A tyrosine on one helix of the target, a DNA methyltransferase, marks a site made of helical faces and proline-containing loops. The binder is a nanobody.

Target sequence: MQSFTERVVAIIQQIPPGHVMTYGQVAAEAGNPRGARQVVRVLHSMSKKYDLPWHRIINAQGGISTPENAEEKGNAQRQRLTSEGVQFDDKGRIPLEIYRWHPPL

Starting nanobody: QGQLVESGGGLVQPGGSLRLSCADAGSDFSVRALAWYRQAPGKERELVARIITVSLAYYADFVKGRFTISRDNAKSTLYLQMNSLKPEDTAMYYCARIRSGVSGDSTYWGQGTRVTVSA

The two are predicted to dock like this:
Amino acid sequence: MQSFTERVVAIIQQIPPGHVMTYGQVAAEAGNPRGARQVVRVLHSMSKKYDLPWHRIINAQGGISTPENAEEKGNAQRQRLTSEGVQFDDKGRIPLEIYRWHPPL
Amino acid sequence: QGQLVESGGGLVQPGGSLRLSCADAGSDFSVRALAWYRQAPGKERELVARIITVSLAYYADFVKGRFTISRDNAKSTLYLQMNSLKPEDTAMYYCARIRSGVSGDSTYWGQGTRVTVSA
């Protein structure tokens, strides 16, 4: 048996470098399409424990912007993605049509 | 990380079946993505099947519905049910634990179990 948290961790660990998933996409793959907020909570609580590639999870608009008190984290996320070959557009967003990871079925 | 130990290989006739097992001595089995790979003599390792969650798995095209990957999280064991075996399935079969992370990507390999399909 796998909990939702365990499924989220397993899915995130499969995202290859240079690719991204959205919070909603991870939630849907983990069995709860409305669970995007829960994915955020899993990232906060489990990323250090499992060395999760948290930088590869972005919002539905392709953005990495966060609340005003998280700019340092946003800069680190951008830097990690850029080092993996991800190119941001002129509005600071990631083109999902290019970089969205679709796990094979 | 813990050791992966494959078993269940052997000699089988074409059309036969085998069930491979992979015992994972590591911690956190239930949150790990796992896979079966195979390597025939003189060839590179190739993916056979990958299982991400209990219900999310995918297969190489050559499997064509003949193999089923599964996991038992309570027993920390990965399985590969292999049916309708063909001589071209002859290979060393490896289980693998695949990890992507902030500190890098890695694959941890078992030692393998041999499958021979011959008349």
């Amino acid at each position: 048996m796998q909990s939702f948290t365990e499924r989220v961790v397993a899915i995130i660990q499969q995202i290859p470098p240079g690719h991204v998933m959205t919070y909603g996409q991870v939630a849907a793959e983990a069995g709860n399409p409305r669970g995007a907020r829960q994915v955020v909570r899993v990232l906060h609580s489990m990323s250090k424990k499992y060395d999760l590639p948290w930088h590869r999870i972005i919002n539905a608009q392709g953005g990495i912007s966060t609340p005003e008190n998280a700019e340092e984290k946003g800069n680190a996320q951008r830097q990690r993605l850029t080092s993996e070959g991800v190119q941001f557009d002129d509005k600071g967003r990631i083109p999902l049509e290019i970089y969205r990871w679709h796990p094979p079925l | 990380q813990g050791q992966l130990v494959e078993s269940g290989g052997g000699l089988v006739q074409p059309g036969g079946s085998l069930r491979l097992s992979c015992a994972d001595a590591g911690s956190d089995f239930s949150v790990r993505a796992l896979a079966w790979y195979r390597q025939a003599p003189g060839k590179e390792r190739e993916l056979v099947a990958r299982i991400i969650t209990v219900s999310l798995a995918y297969y190489a095209d050559f499997v064509k519905g003949r193999f089923t990957i599964s996991r038992d999280n309570a027993k920390s064991t990965l399985y590969l049910q292999m049916n309708s075996l063909k001589p071209e399935d002859t290979a060393m079969y490896y289980c693998a634990r695949i990890r992507s992370g902030v500190s890098g990507d890695s694959t941890y390999w078992g030692q393998g179990t041999r499958v021979t399909v011959s008349a």

All structures and outcomes here are computed predictions, and none was measured in an experiment. Residues are numbered sequentially along each chain, without an antibody numbering scheme.

At the start, the binder's CDR1 loop meets that tyrosine, target Tyr50. CDR2 lies along the target's first helix, and CDR3 reaches target Gln13, Gln14 and Asp51. Each step mutates the parent sequence, the best design so far, which is replaced only when a variant ranks higher.

What happens when the binder takes Asp28→Tyr and Ile52→Tyr together?

Result: The pair ranks lower. Asp28 in the parent hydrogen-bonds to target Tyr50, and Ile52 rests against target Ala10, Ile11 and Gln14. The variant cannot be placed reliably, and this step cannot separate the two mutations.

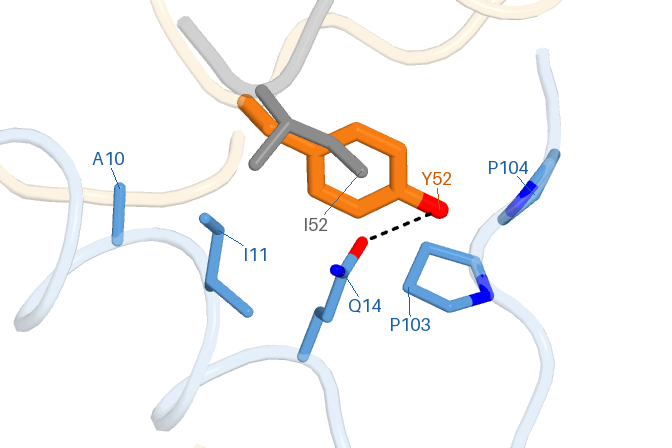
Ile52→Tyr near target Ala10, Ile11 and Gln14, with the old side chain gray, the new one orange and target residues blue. These views use one predicted model apiece and draw its polar contacts as dashes; the text counts only contacts that most of the models share.

How do Ile98→Asn and Val102→Lys fare in CDR3?

Result: Predicted affinity decreases. Both original residues bond through their backbones, to target Gln14 and Asp51 respectively. With no dependable structure for the variant, the cause stays open.

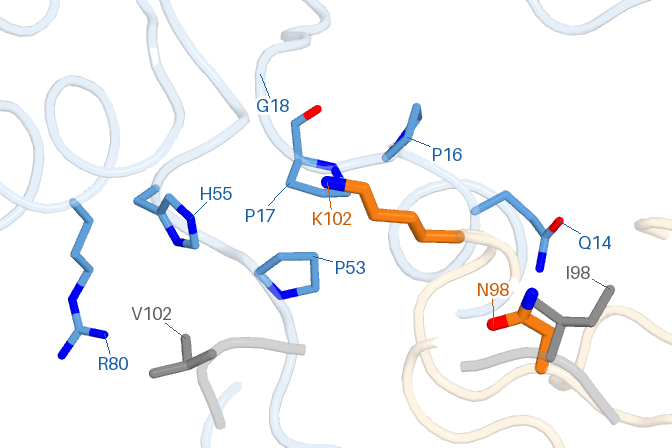
Ile98→Asn and Val102→Lys overlaid on the parent's pose, near target Gln14, Pro53 and Arg80.

What does Ile52→Tyr do alone?

Result: It is predicted to be damaging. The binder's placement becomes uncertain, suggesting that the helix surface at target Ala10, Ile11 and Gln14 accommodates isoleucine better than a long aromatic ring.

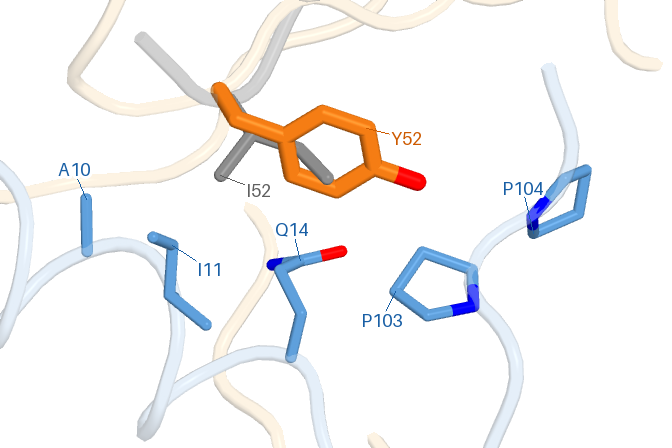
Ile52→Tyr overlaid on the parent's pose, beside target Ala10, Ile11 and Gln14.

What follows from adding one carbon with Val31→Ile?

Result: The variant ranks lower. Val31 nestles among target Glu6, Val9 and Tyr50, whereas isoleucine yields no trustworthy arrangement. The space may already be full.

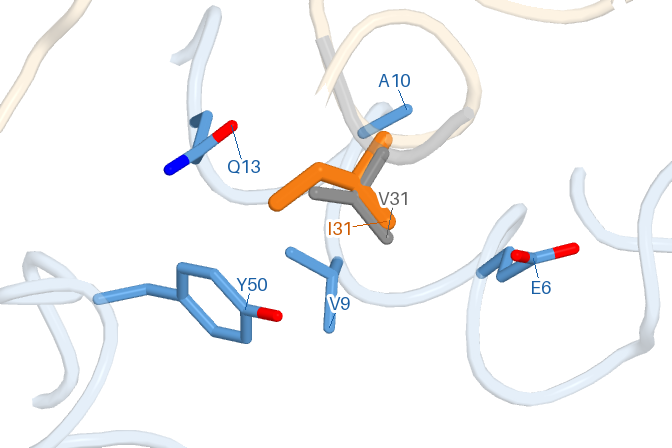
Val31→Ile among target Glu6, Val9 and Tyr50.

Where do Thr53→Ala and Ile98→Thr leave the design?

Result: They are predicted to destabilize the complex. Alanine would offer less surface than Thr53 does to target Arg7 and Ile11. However, the variant's position is unresolved, so the change at 98, beside target Gln14, may also matter.

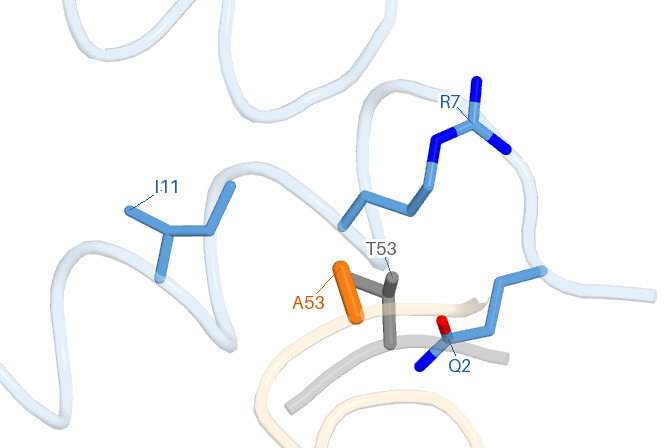
Thr53→Ala near target Gln2, Arg7 and Ile11.

How about Val31→Glu with Thr53→Val?

Result: Predicted affinity falls, and no clear binding mode emerges. Glutamate would bring negative charge close to target Glu6, while valine removes a hydroxyl near target Arg7. Either could be responsible.

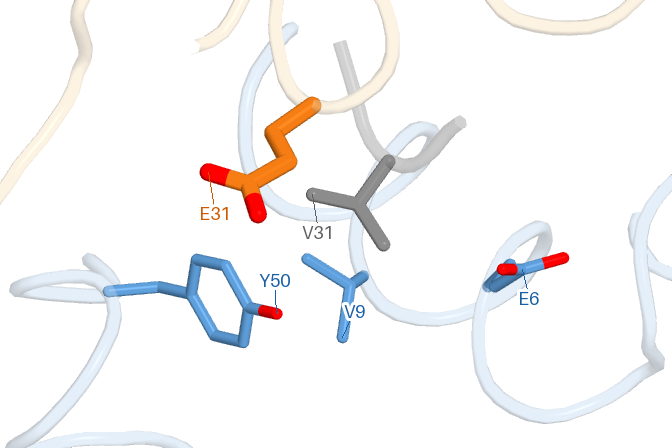
Val31→Glu beside target Glu6, Val9 and Tyr50.

What is the effect of Ser100→Tyr?

Result: Predicted affinity increases greatly, and Tyr100 joins the parent sequence. Serine's hydrogen bond to the backbone of target Ile15 goes, as does binder Asp105's packing against target Pro17, but the backbone bond to target Gln13 stays. The ring now lies along target Gln13 through Pro17. Prolines make good partners for aromatic rings, which probably helps explain the gain.

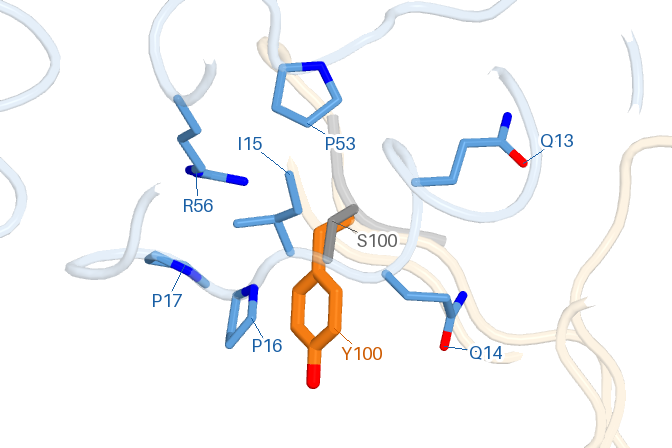
Ser100→Tyr alongside target Gln13 through Pro17.

What if two acids are replaced, through Asp28→Ile and Asp105→Thr?

Result: The pair is predicted to be tolerated, ranking about level, and is not kept. Ile28 only grazes target Tyr50, losing aspartate's hydrogen bond, and Thr105 gives up a marginal contact with target Pro17. Either these contacts matter little or shifts elsewhere compensate, such as a new bond from binder Arg32 to target Gln13.

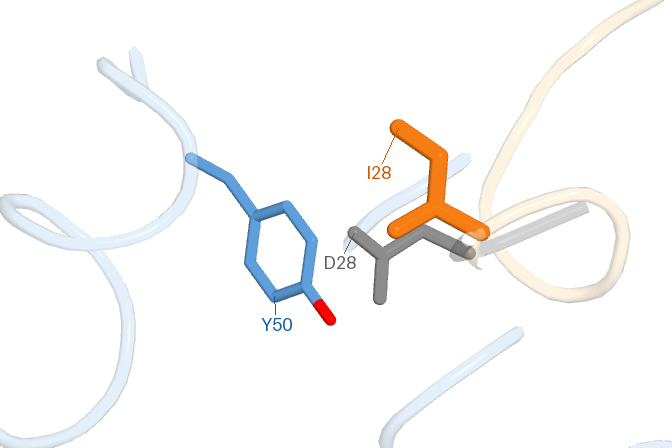
Asp28→Ile next to target Tyr50.

How does the complex respond to Arg32→Ala and Val54→Asp?

Result: The pair is predicted to be advantageous, and both mutations carry forward. Asp54 keeps valine's contacts with target Gln2, adds a hydrogen bond to that residue's backbone and forms a salt bridge with target Arg7. Ala32 loses only a faint contact with target Gln13. Aspartate is the likelier contributor, though it is not tested alone.

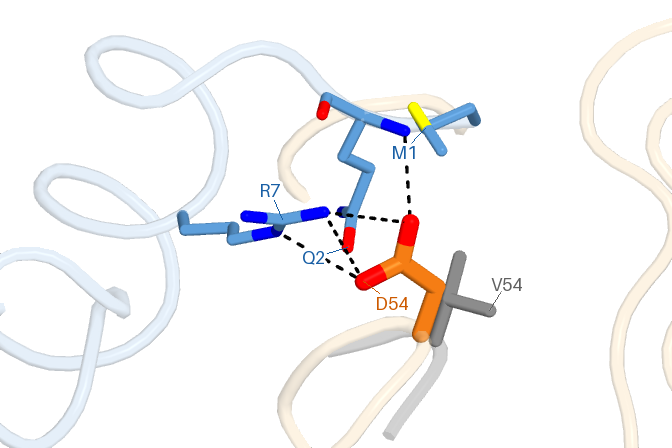
Val54→Asp with target Met1, Gln2 and Arg7.

What does Thr53→Val do by itself?

Result: It ranks far lower. Valine still touches target Arg7 and Ile11, but salt bridges disappear between binder Asp54 and target Arg7, and between binder Arg99 and target Asp51. Since the two side chains are similar in shape, threonine's hydroxyl seems important, although its own contacts do not show why.

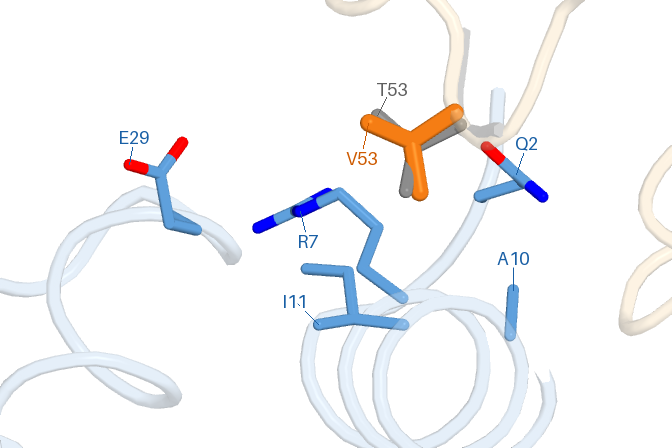
Thr53→Val near target Arg7, Ala10 and Ile11.

What comes of combining Ile52→Tyr with Tyr100→Ser?

Result: Predicted affinity drops sharply. The binder has no reliable placement, plausibly because it both crowds the helix near target Ala10 and loses the ring that covers target Pro16 and Pro17.

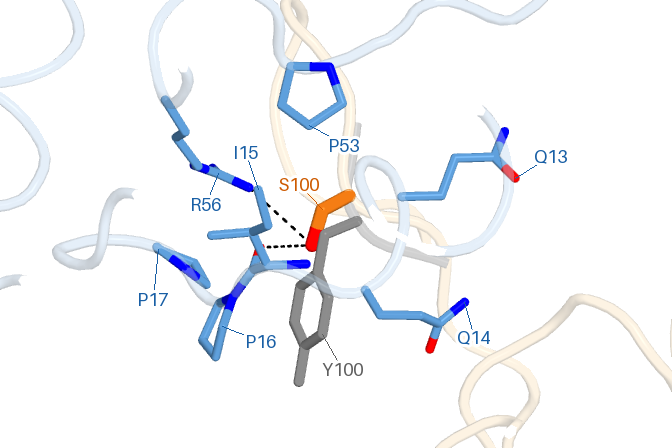
Tyr100→Ser beside target Gln13 through Pro17.

How do Asp54→Gln and Tyr100→Phe compare with the parent sequence?

Result: They rank lower. Phenylalanine reproduces tyrosine's contacts, while Gln54 retains only its backbone bond to target Gln2 and has no charge to pair with target Arg7. That points to position 54, without excluding a role for tyrosine's hydroxyl.

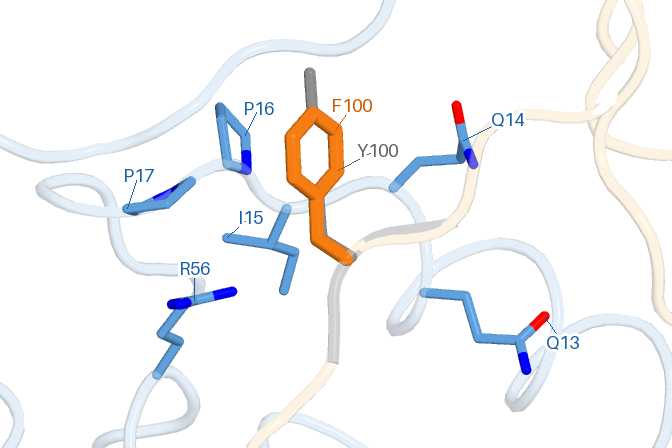
Tyr100→Phe along target Gln13 through Pro17.

And Asp54→Thr with Gly101→Val?

Result: This pair is predicted to be damaging. Threonine loses the bridge to target Arg7 and the bond to target Gln2's backbone. Val101 presses against target Asp51, which loses its salt bridge to binder Arg99 and a hydrogen bond to binder Val102. Both mutations may cost something.

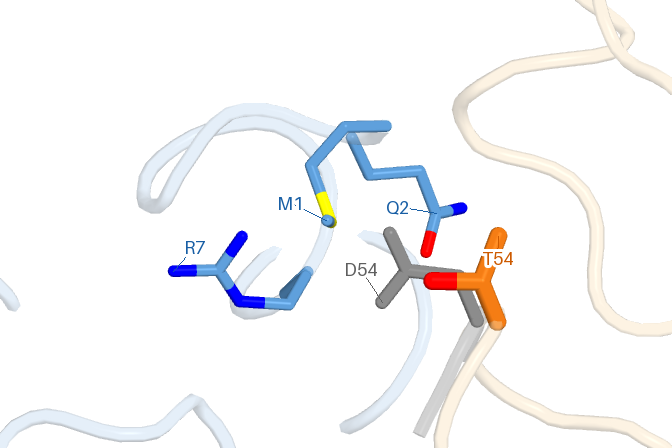
Asp54→Thr near target Met1, Gln2 and Arg7.

What happens with the neighboring mutations Ile52→Tyr and Thr53→Ala?

Result: They are predicted to destabilize the complex severely. The binder adopts a different pose, with Tyr52 against target Gln25, Arg100 and His102, and Ala53 without a lasting contact. The new contacts apparently cannot replace the original hold around target Ile11.

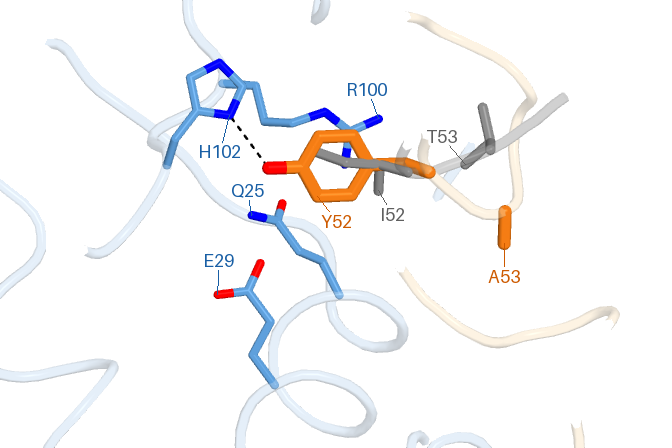
Ile52→Tyr and Thr53→Ala, with the parent overlaid on the variant, near target Gln25, Arg100 and His102.

What do Ile98→Lys and Val102→Ser bring to CDR3?

Result: The variant ranks higher and becomes the parent sequence. Lys98 preserves the backbone bond to target Gln14. Ser102 keeps the bonds to target Asp51 and trades valine's contact with target Pro53 for packing against Asp51 and hydrogen bonds to target Arg80. A small hydroxyl plausibly suits these charged neighbors, though lysine may share the credit.

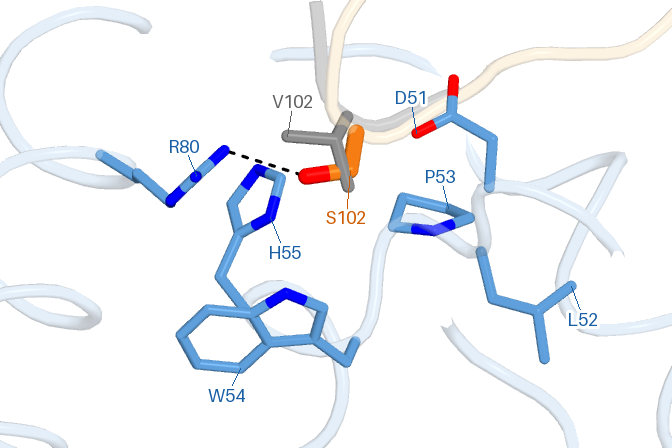
Val102→Ser among target Asp51, Pro53 and Arg80.

How does the loop take Tyr100→Pro?

Result: Predicted affinity decreases. Proline touches only target Gln13 and, lacking an amide hydrogen, cannot donate a backbone bond. Binder Arg99 and Ser102 also lose interactions with target Asp51, suggesting a distorted loop.

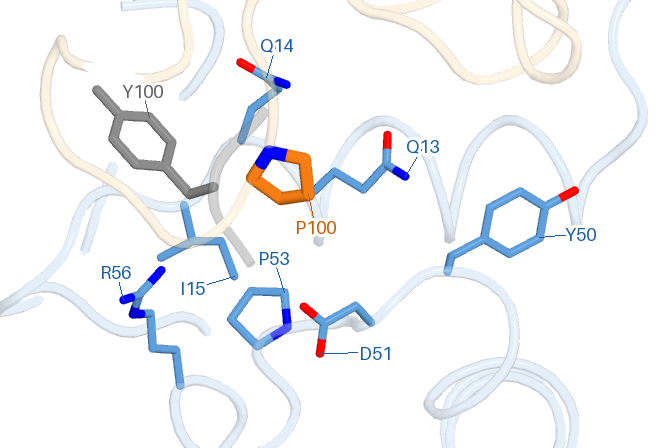
Tyr100→Pro near target Gln13, Gln14 and Asp51.

Where does Ser30→Asn with Tyr100→Ile rank?

Result: It ranks much lower, with no credible docking arrangement. Asparagine may disturb Ser30's hydrogen bond to target Glu6, and branched isoleucine may cover target Gln13 through Pro17 less well than a flat ring. Their effects cannot be separated.

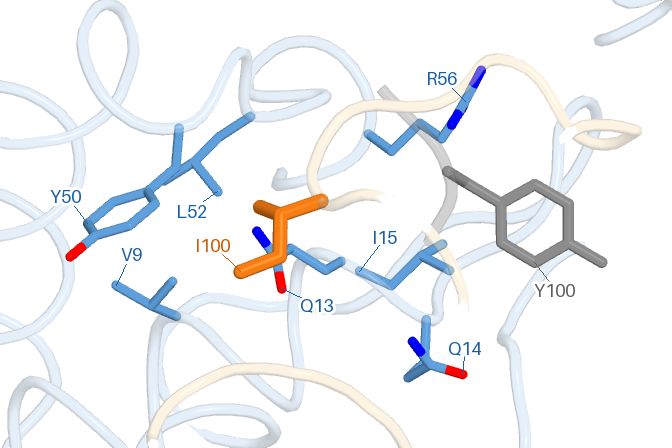
Tyr100→Ile overlaid on the parent's pose, near target Gln13, Gln14 and Ile15.

What changes with Leu56→Phe and Tyr59→Trp?

Result: The pair is predicted to be damaging. Leu56 sits against target Ile11 and Glu29, whereas phenylalanine meets target Pro103 instead. Trp59 loses tyrosine's glancing contact with target Leu105. Leaving the helical surface is the more likely cost.

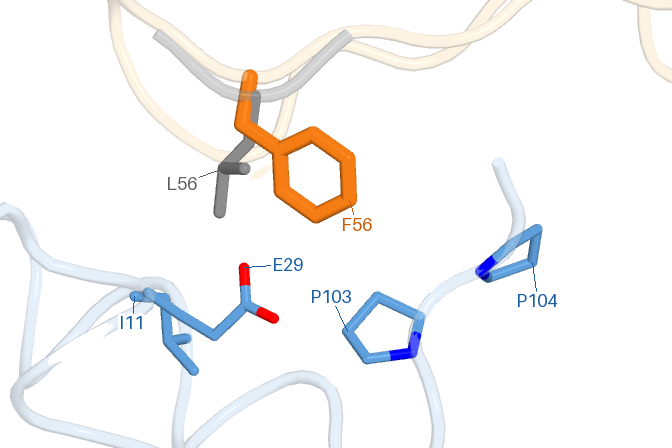
Leu56→Phe with target Ile11, Glu29 and Pro103.

The best design overall carries Arg32→Ala, Val54→Asp, Ile98→Lys, Ser100→Tyr and Val102→Ser. It ranks far above the start, and its interface is predicted with confidence.

Final sequence: QGQLVESGGGLVQPGGSLRLSCADAGSDFSVAALAWYRQAPGKERELVARIITDSLAYYADFVKGRFTISRDNAKSTLYLQMNSLKPEDTAMYYCARKRYGSSGDSTYWGQGTRVTVSA

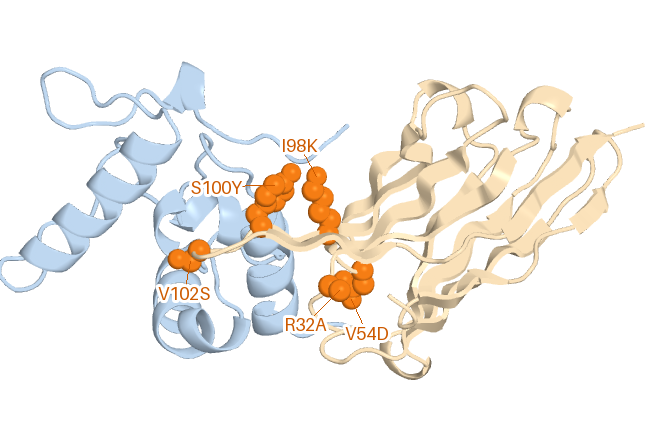
The final complex, with the target pale blue, the binder pale orange and side chains that differ from the start as orange spheres.

Against this target, the predictions favor an aromatic ring at binder position 100, with tyrosine best supported, covering target Gln13 through Pro17. Nearby, they favor Arg99 paired with target Asp51 and a small polar residue at 102 reaching target Arg80, a gain seen together with Lys98.

Along the target's first helix, they favor compact binder side chains: Val31, Ile52, Leu56 and the hydroxyl-bearing Thr53. Aspartate appears to suit position 54, beside target Gln2, although its salt bridge to target Arg7 is not evident in the final complex.

The predictions argue against extra bulk at binder positions 31 and 52, valine at 53 and proline at 100, and suggest preserving the CDR3 bonds to target Gln13 and Asp51.